Scientist: Which surface does the nanobody cover on this target, a RelE family toxin from a toxin-antitoxin system?

The target sequence is: MRIISQKKIKDFYGLPQYEQAKIPLQQWYYTIRNRDYRSFAQILVDFGDTVREKGLYVFSIGEGKYKVAASIYFDTGCVYVRFVGSASDWEALLDERDVKRTI

The starting nanobody is: QVQLQESGGGLVQAGGSLRLSCTTSGFLSRFTEISWFRQAPGEEREFVGAITWKRGTTDYADSVEGRFTISRDNAKNTFYLQMNSLKTEDTAVYYCARLTLIISGEFTFTYDQVWGQGTQVTVSS

A model of the two together, with the target as the first chain:
């Protein structure tokens, strides 16, 4: 698959707090880049913990410590990286959307 | 702009205890994480531990697990590193860091990181 962009991935594991994310995120990137997925079912063979949330494919990386959320277009073979971050930050994004702030 | 200030460093005997404080300016959100790092002379900066603002979830380096505890003051923008059973190997400058996920567009997420100035901890034998 064509991945857009590796910059978000590099920016994340370039943070001192998340240096340990480098190897598992590079493994995710390389696997996706070298494969031609045509369906979500094929993704689940390689990434069994992947879920669909809010129109995104959400990958659990590094034993669930990190998340990659991407838009995936199987017809064009393109993967758009939308979020790279800690699982905690991803859960906070989901809670923010589900819990309306009244302020 | 966001600022951090560490305090509470000093000289302590091995086996002793010390509590560091980190006070941050600005708004704290569910996307904010406070981390402690340390750096000894001639060594690389080492992760010590972190706490998430909202849930209070903590994570520690193996070298300090069971000896160090991170906590927060519920009423203030202040975070603590409680250091117990101190060893000479714990001698370093200790830094707090604030990491915040910034959401600036529908699919625009960037991390903003701010460092404190550091406080010296010296553990004598």
């Amino acid at each position: 698959m064509r991945i857009i962009s590796q910059k978000k991935i590099k920016d994340f594991y370039g943070l001192p707090q998340y240096e340990q994310a480098k190897i598992p995120l590079q493994q995710w990137y390389y696997t996706i880049r070298n494969r031609d997925y045509r369906s979500f079912a094929q993704i689940l063979v390689d990434f069994g913990d992947t879920v669909r949330e809010k129109g995104l494919y959400v990958f659990s990386i590094g034993e669930g410590k990190y998340k990659v959320a991407a838009s995936i277009y199987f017809d064009t073979g393109c993967v758009y990286v939308r979020f790279v971050g800690s699982a905690s930050d991803w859960e906070a994004l989901l809670d923010e959307r589900d819990v309306k702030r009244t302020i | 702009q966001v600022q951090l200030q560490e305090s509470g460093g000093g000289l302590v005997q091995a086996g002793g205890s010390l509590r560091l404080s980190c006070t941050t300016s600005g708004f704290l959100s569910r996307f904010t994480e406070i981390s402690w790092f340390r750096q000894a002379p001639g060594e690389e900066r080492e992760f010590v531990g972190a706490i998430t603002w909202k849930r209070g979830t903590t994570d520690y380096a193996d070298s300090v697990e069971g000896r160090f505890t991170i906590s927060r003051d519920n009423a203030k923008n202040t975070f603590y590193l409680q250091m117990n059973s101190l060893k000479t190997e714990d001698t370093a400058v200790y830094y707090c860091a604030r990491l915040t996920l910034i959401i600036s567009g529908e699919f625009t997420f960037t991390y903003d990181q701010v460092w404190g100035q550091g406080t010296q901890v010296t553990v004598s034998s």

Colleague: It covers the target's loop from Leu15 to Tyr18, a strand around Phe83, and a helical stretch where Ala92 and Leu93 lie among acidic residues. All structures and binding effects here are predicted, and none is measured. Numbering runs sequentially along each chain, without an antibody scheme. Each variant is compared with the best design so far, the parent sequence.

Scientist: What does p.Leu99Phe do in CDR3?

Colleague: It is strongly disfavored by the calculation. Binder Leu99 nestles against the target's Leu15, Gln17 and Tyr18, whereas the variant cannot be placed reliably. A rigid aromatic ring may be too bulky for that loop.

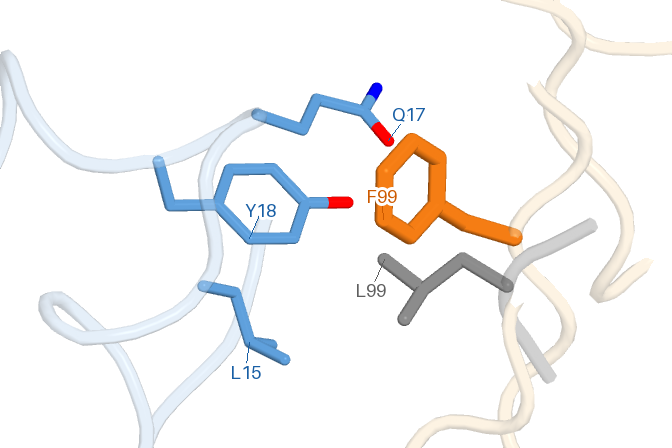
Position 99 with p.Leu99Phe, the old side chain in gray, the new in orange, and target Leu15, Gln17 and Tyr18 in blue. Here and below, any dashes link polar atoms that lie close in one sampled model; the text counts only contacts that most of the models share.

Scientist: And p.Leu101Val, further along CDR3?

Colleague: It comes out far behind in the prediction. Binder Leu101 rests on target Asp89 and Leu93, and with valine no dependable binding arrangement emerges. Valine is shorter and branches nearer the backbone, so it may not reach that surface.

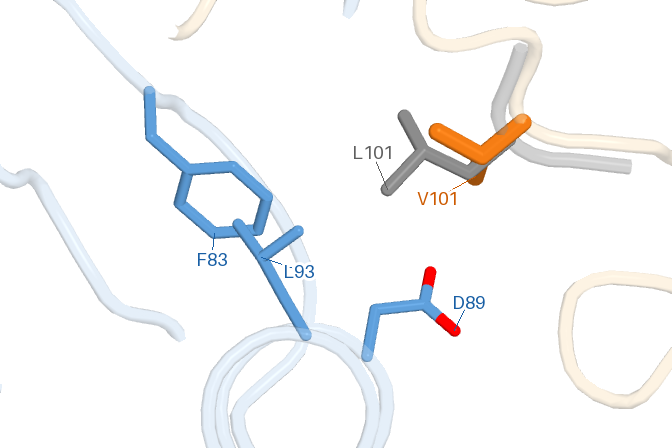
The p.Leu101Val site beside target Phe83, Asp89 and Leu93.

Scientist: What about p.Leu99His?

Colleague: That variant is a much poorer predicted binder. Leucine's packing against the target loop gives way to an uncertain complex. Histidine is more polar than phenylalanine, but both are flat rings, which suggests that the site prefers leucine's aliphatic shape.

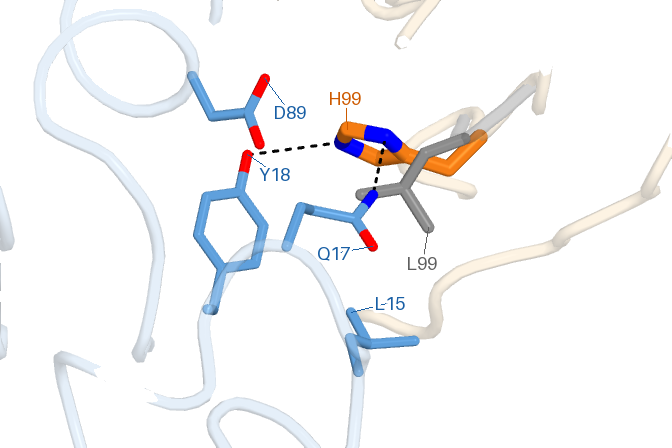
The p.Leu99His site with target Leu15, Gln17, Tyr18 and Asp89.

Scientist: How does p.Leu101Ile fare?

Colleague: It is expected to hurt. Isoleucine keeps the contact with target Asp89 but loses Leu93. Nearby, binder Leu99 stops packing against target Gln17, as does binder Tyr111 against Asp89. Moving a branch point seems enough to disturb the neighbors, even with size unchanged.

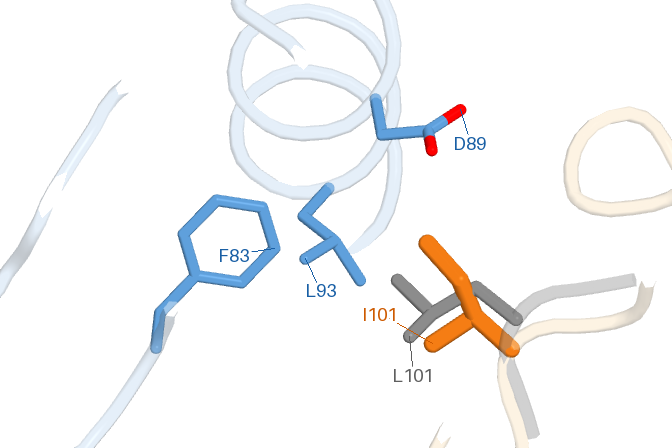
A view of p.Leu101Ile near target Phe83, Asp89 and Leu93.

Scientist: What happens with p.Leu101Phe + p.Phe107Tyr, both in CDR3?

Colleague: The pair scores below the parent sequence. Binder Phe101 touches target Phe83 and Asp89, giving up Leu93, while Tyr107 lies against target Leu56 and Arg82 just as phenylalanine does. The binder's Ile103 gains contact with target Glu96. Altered packing at 101 could be the cost, but the two effects cannot be separated.

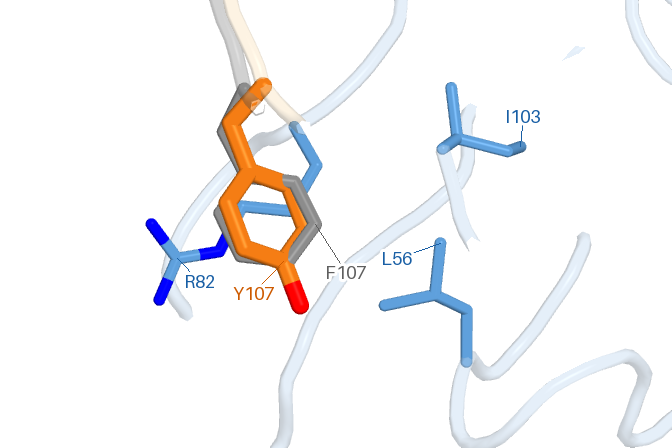
The p.Phe107Tyr site with target Leu56, Arg82 and Ile103.

Scientist: And p.Lys54Arg + p.Gln113Leu?

Colleague: They come out about level in the prediction and are not kept. In CDR2, Lys54 has no lasting contact, whereas arginine hydrogen-bonds to target Ser88 and touches Ala92. In CDR3, leucine trades Gln113's hydrogen bond to target Gln17 for nonpolar contact with Leu15 and Pro16. Binder Tyr111 also loses its packing against target Asp89, so gains and losses may cancel.

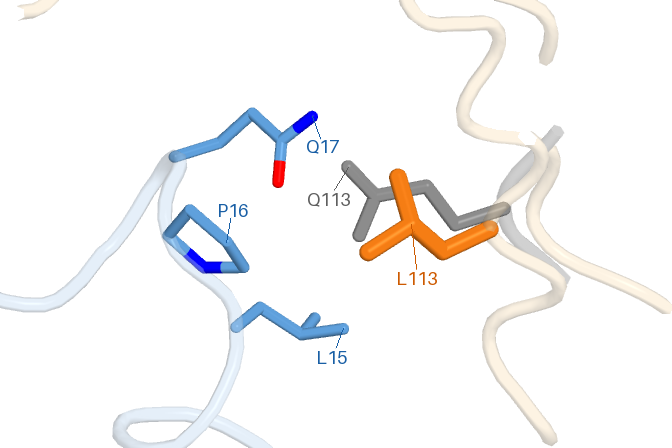
The p.Gln113Leu site beside target Leu15, Pro16 and Gln17.

Scientist: What does p.Tyr111Asp do in CDR3?

Colleague: It is expected to hurt badly. The tyrosine lies against target Phe12, Leu15, Gly85 and Asp89, and hydrogen-bonds to Asp89 and the Ser86 backbone. The variant has no trustworthy placement, plausibly because aspartate removes the ring and brings a negative charge near Asp89.

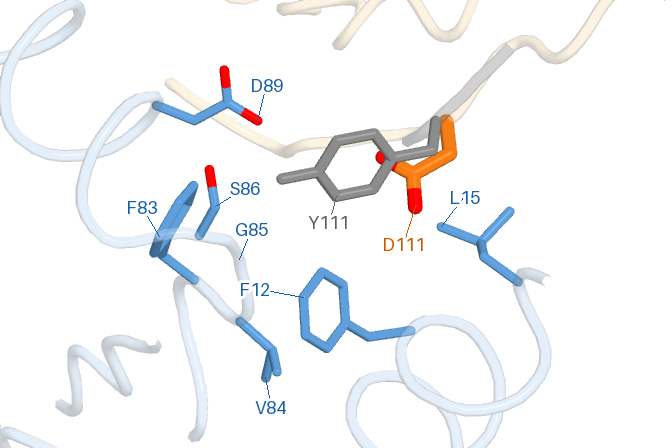
The p.Tyr111Asp variant overlaid on the parent's pose, with target Phe12, Leu15, Gly85, Ser86 and Asp89.

Scientist: And p.Tyr111Ile?

Colleague: It too is heavily disfavored by the calculation, and its position on the target is unresolved. Hydrophobicity alone appears insufficient, since isoleucine offers neither tyrosine's broad face for target Phe12 and Leu15 nor its hydroxyl.

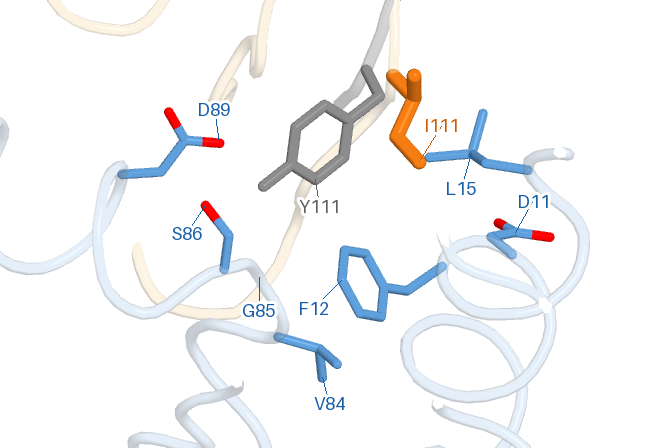
The p.Tyr111Ile variant overlaid on the parent's pose, near target Phe12, Leu15, Val84 and Asp89.

Scientist: What about p.Arg55Gly in CDR2?

Colleague: This is a better predicted binder and becomes the parent sequence. Neither residue holds a steady contact with the target. Elsewhere, binder Phe109 loses target Arg82, and binder Tyr111 loses its packing against Gly85 and its hydrogen bond to Asp89. These contacts do not explain the gain.

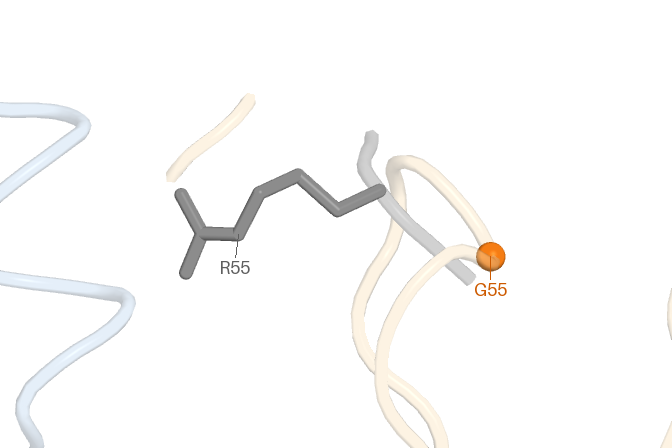
The p.Arg55Gly site, with the old binder overlaid on the new pose and no target residue close enough to draw.

Scientist: How does p.Gly105Ala fare in CDR3?

Colleague: It scores far below the parent sequence. Glycine only grazes target Arg97, and alanine finds no stable partner. The backbone of binder Glu106 loses its hydrogen bond to Arg97, although binder Tyr111 regains its bond to Asp89. The loop may need a backbone shape that glycine adopts more easily.

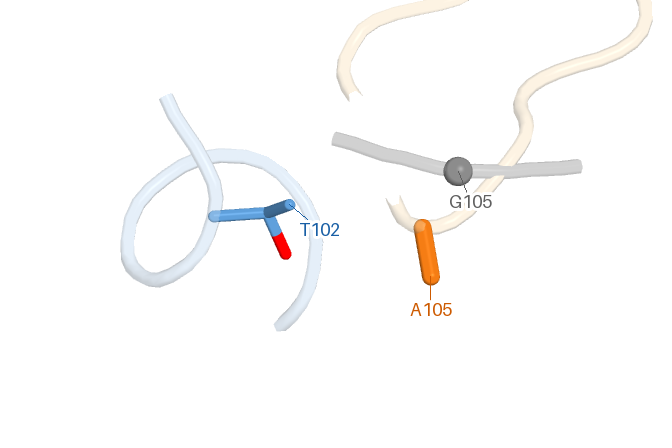
A view of p.Gly105Ala near target Thr102.

Scientist: What happens with p.Phe31Tyr + p.Glu106Gln?

Colleague: Together they fall far behind in the prediction. In the parent sequence, CDR1's Phe31 sits against target Ala92, Leu93 and Glu96, and CDR3's Glu106 bonds through its backbone to Arg97. The variant adds a hydroxyl and removes a charge, but yields no reliable complex, and neither change can be blamed alone.

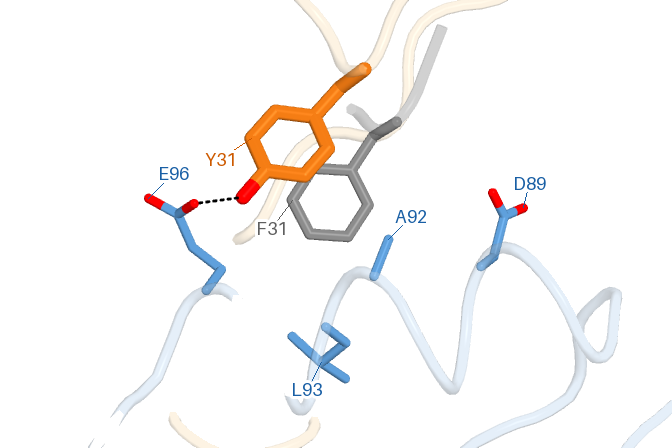
The p.Phe31Tyr site with target Asp89, Ala92, Leu93 and Glu96.

Scientist: And p.Phe107Asp + p.Tyr111Leu?

Colleague: The calculation strongly disfavors them. Binder Phe107 covers target Leu56 and Arg82, with a backbone hydrogen bond to Lys8, while Tyr111 covers target Phe12 and Leu15. Without both rings, the binder has no convincing position. Lost aromatic packing is a likely reason, though each substitution's share is unknown.

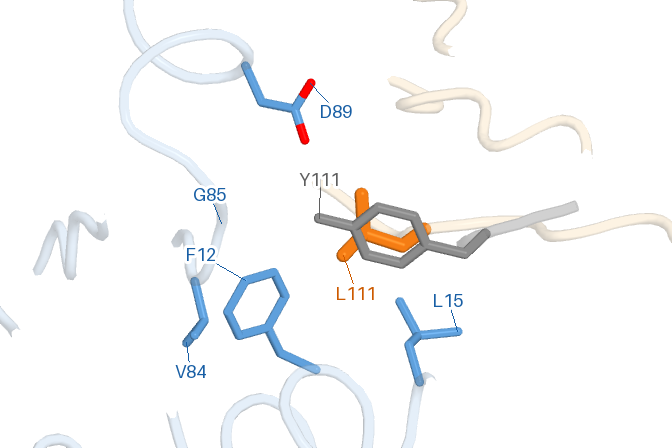
The p.Tyr111Leu site among target Phe12, Leu15, Val84, Gly85 and Asp89.

Scientist: What does p.Glu106Arg do?

Colleague: It is favored by the calculation and joins Gly55 in the parent sequence. In place of the backbone bond to target Arg97, arginine lies against the target's terminal Ile103 and hydrogen-bonds to its backbone. Binder Phe107 also gains contact with that residue and a backbone-to-backbone bond with target Thr102, which the binder's own Ile103 now touches. Arginine's long, hydrogen-donating side chain seems to help CDR3 settle along the target's C-terminal end.

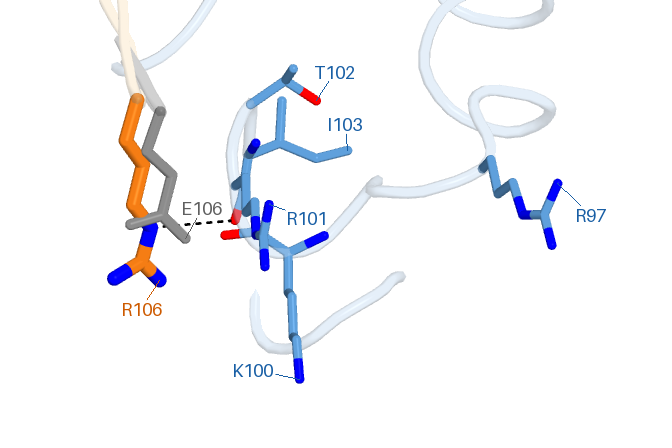
The p.Glu106Arg site with target Arg97 and Lys100 through Ile103.

Scientist: What about p.Arg106Glu + p.Asp112Glu?

Colleague: That variant is a poorer predicted binder. Glu106 returns to target Arg97, and the new contacts with target Thr102 and Ile103 disappear. Neither acid at CDR3 position 112 engages the target steadily. Losing arginine is the likelier cause, given its effect alone.

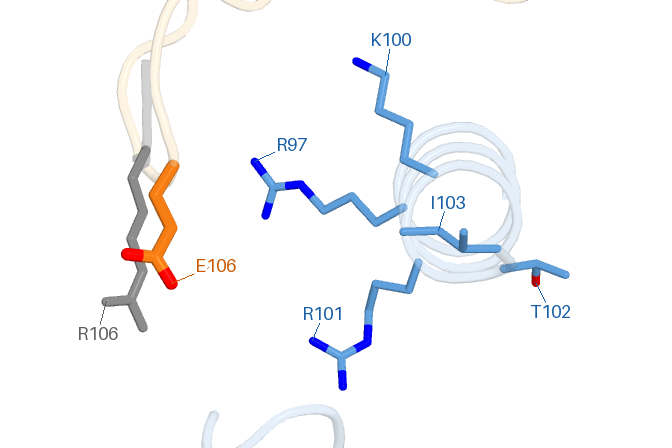
The p.Arg106Glu site with target Arg97 and Lys100 through Ile103.

Scientist: And p.Glu33Gln + p.Gly55Arg?

Colleague: They come out ahead in the prediction, and both are carried forward. In CDR1, Gln33 keeps glutamate's hydrogen bond to target Tyr18 without the charge. The restored Arg55 now forms a salt bridge with target Asp95, and framework Arg45 regains contact with target Pro16. A more positive binder may suit this acidic patch, but neither substitution is isolated here, and glycine is preferred at 55 in the starting background.

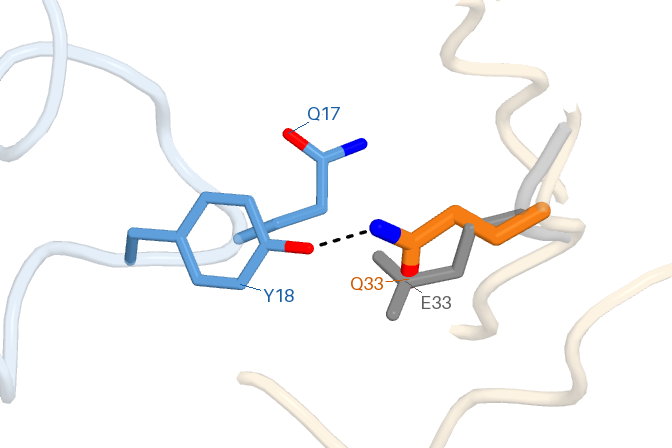
A view of p.Glu33Gln beside target Gln17 and Tyr18.

Scientist: How does p.Leu101Asp fare?

Colleague: It is expected to hurt severely. Binder Leu101 leans on target Asp89 in the parent sequence, and the variant cannot be positioned with confidence. Aspartate probably replaces that packing with repulsion between two acids.

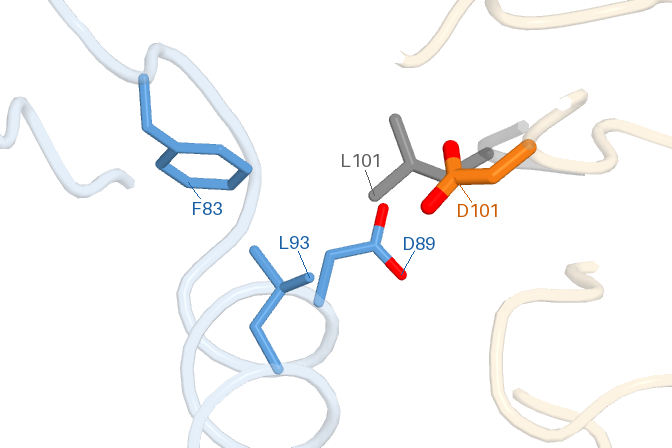
The p.Leu101Asp variant overlaid on the parent's pose, with target Phe83, Asp89 and Leu93.

Scientist: What about p.Phe31Tyr alone?

Colleague: It scores about the same as the parent sequence and is not kept. Tyrosine retains target Ala92 and Leu93 and adds packing and a hydrogen bond with Glu96, but binder Arg30 loses its salt bridge to that glutamate. This looks like an even trade. It casts suspicion on p.Glu106Gln in the earlier pair, although the background differs.

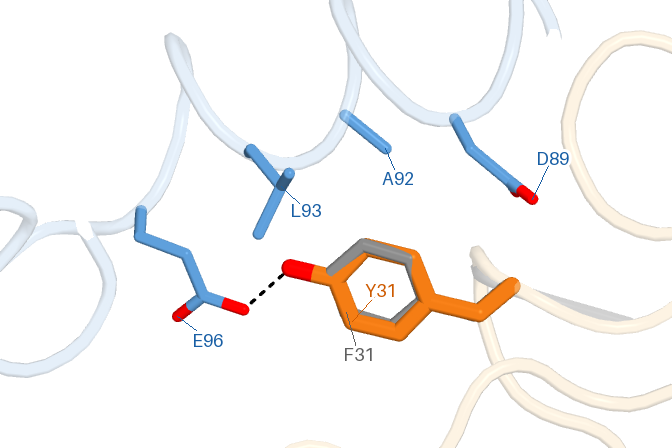
A view of p.Phe31Tyr near target Asp89, Ala92, Leu93 and Glu96.

Scientist: Which design is best overall?

Colleague: The one carrying p.Glu33Gln + p.Glu106Arg, with position 55 back at its original arginine. It is a far better predicted binder than the start, and its interface is modelled with confidence.

Its sequence is: QVQLQESGGGLVQAGGSLRLSCTTSGFLSRFTQISWFRQAPGEEREFVGAITWKRGTTDYADSVEGRFTISRDNAKNTFYLQMNSLKTEDTAVYYCARLTLIISGRFTFTYDQVWGQGTQVTVSS

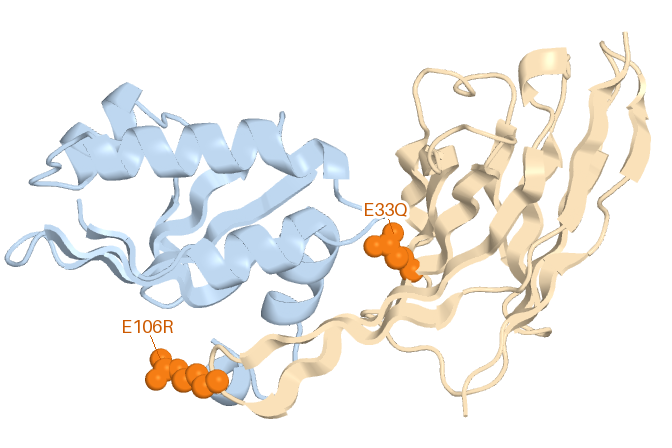
The whole final complex, with the target pale blue, the binder pale orange, and the side chains from p.Glu33Gln + p.Glu106Arg as orange spheres.

Scientist: So what does this target want from a binder?

Colleague: The predictions favor a closely fitted CDR3, with leucine at 99 against the target's Leu15 to Tyr18 loop, leucine at 101 against Asp89, and tyrosine at 111 over Phe12 and Leu15. They also favor glycine at 105 and arginine at 106, which engages the target's C-terminal end alongside Phe107. Around that core, binder Phe31 and Phe109 cover target Leu93, and tyrosine is tolerated at 31. Binder Arg30 and Arg55 pair with target Glu96 and Asp95, and Gln33 bonds to Tyr18, though Gln33 and Arg55 are favored only as a pair.

The predictions argue against rings at 99, valine, isoleucine or aspartate at 101, alanine at 105, and giving up the ring at 111. An added contact is not necessarily a gain, because a neighbor may lose one in exchange.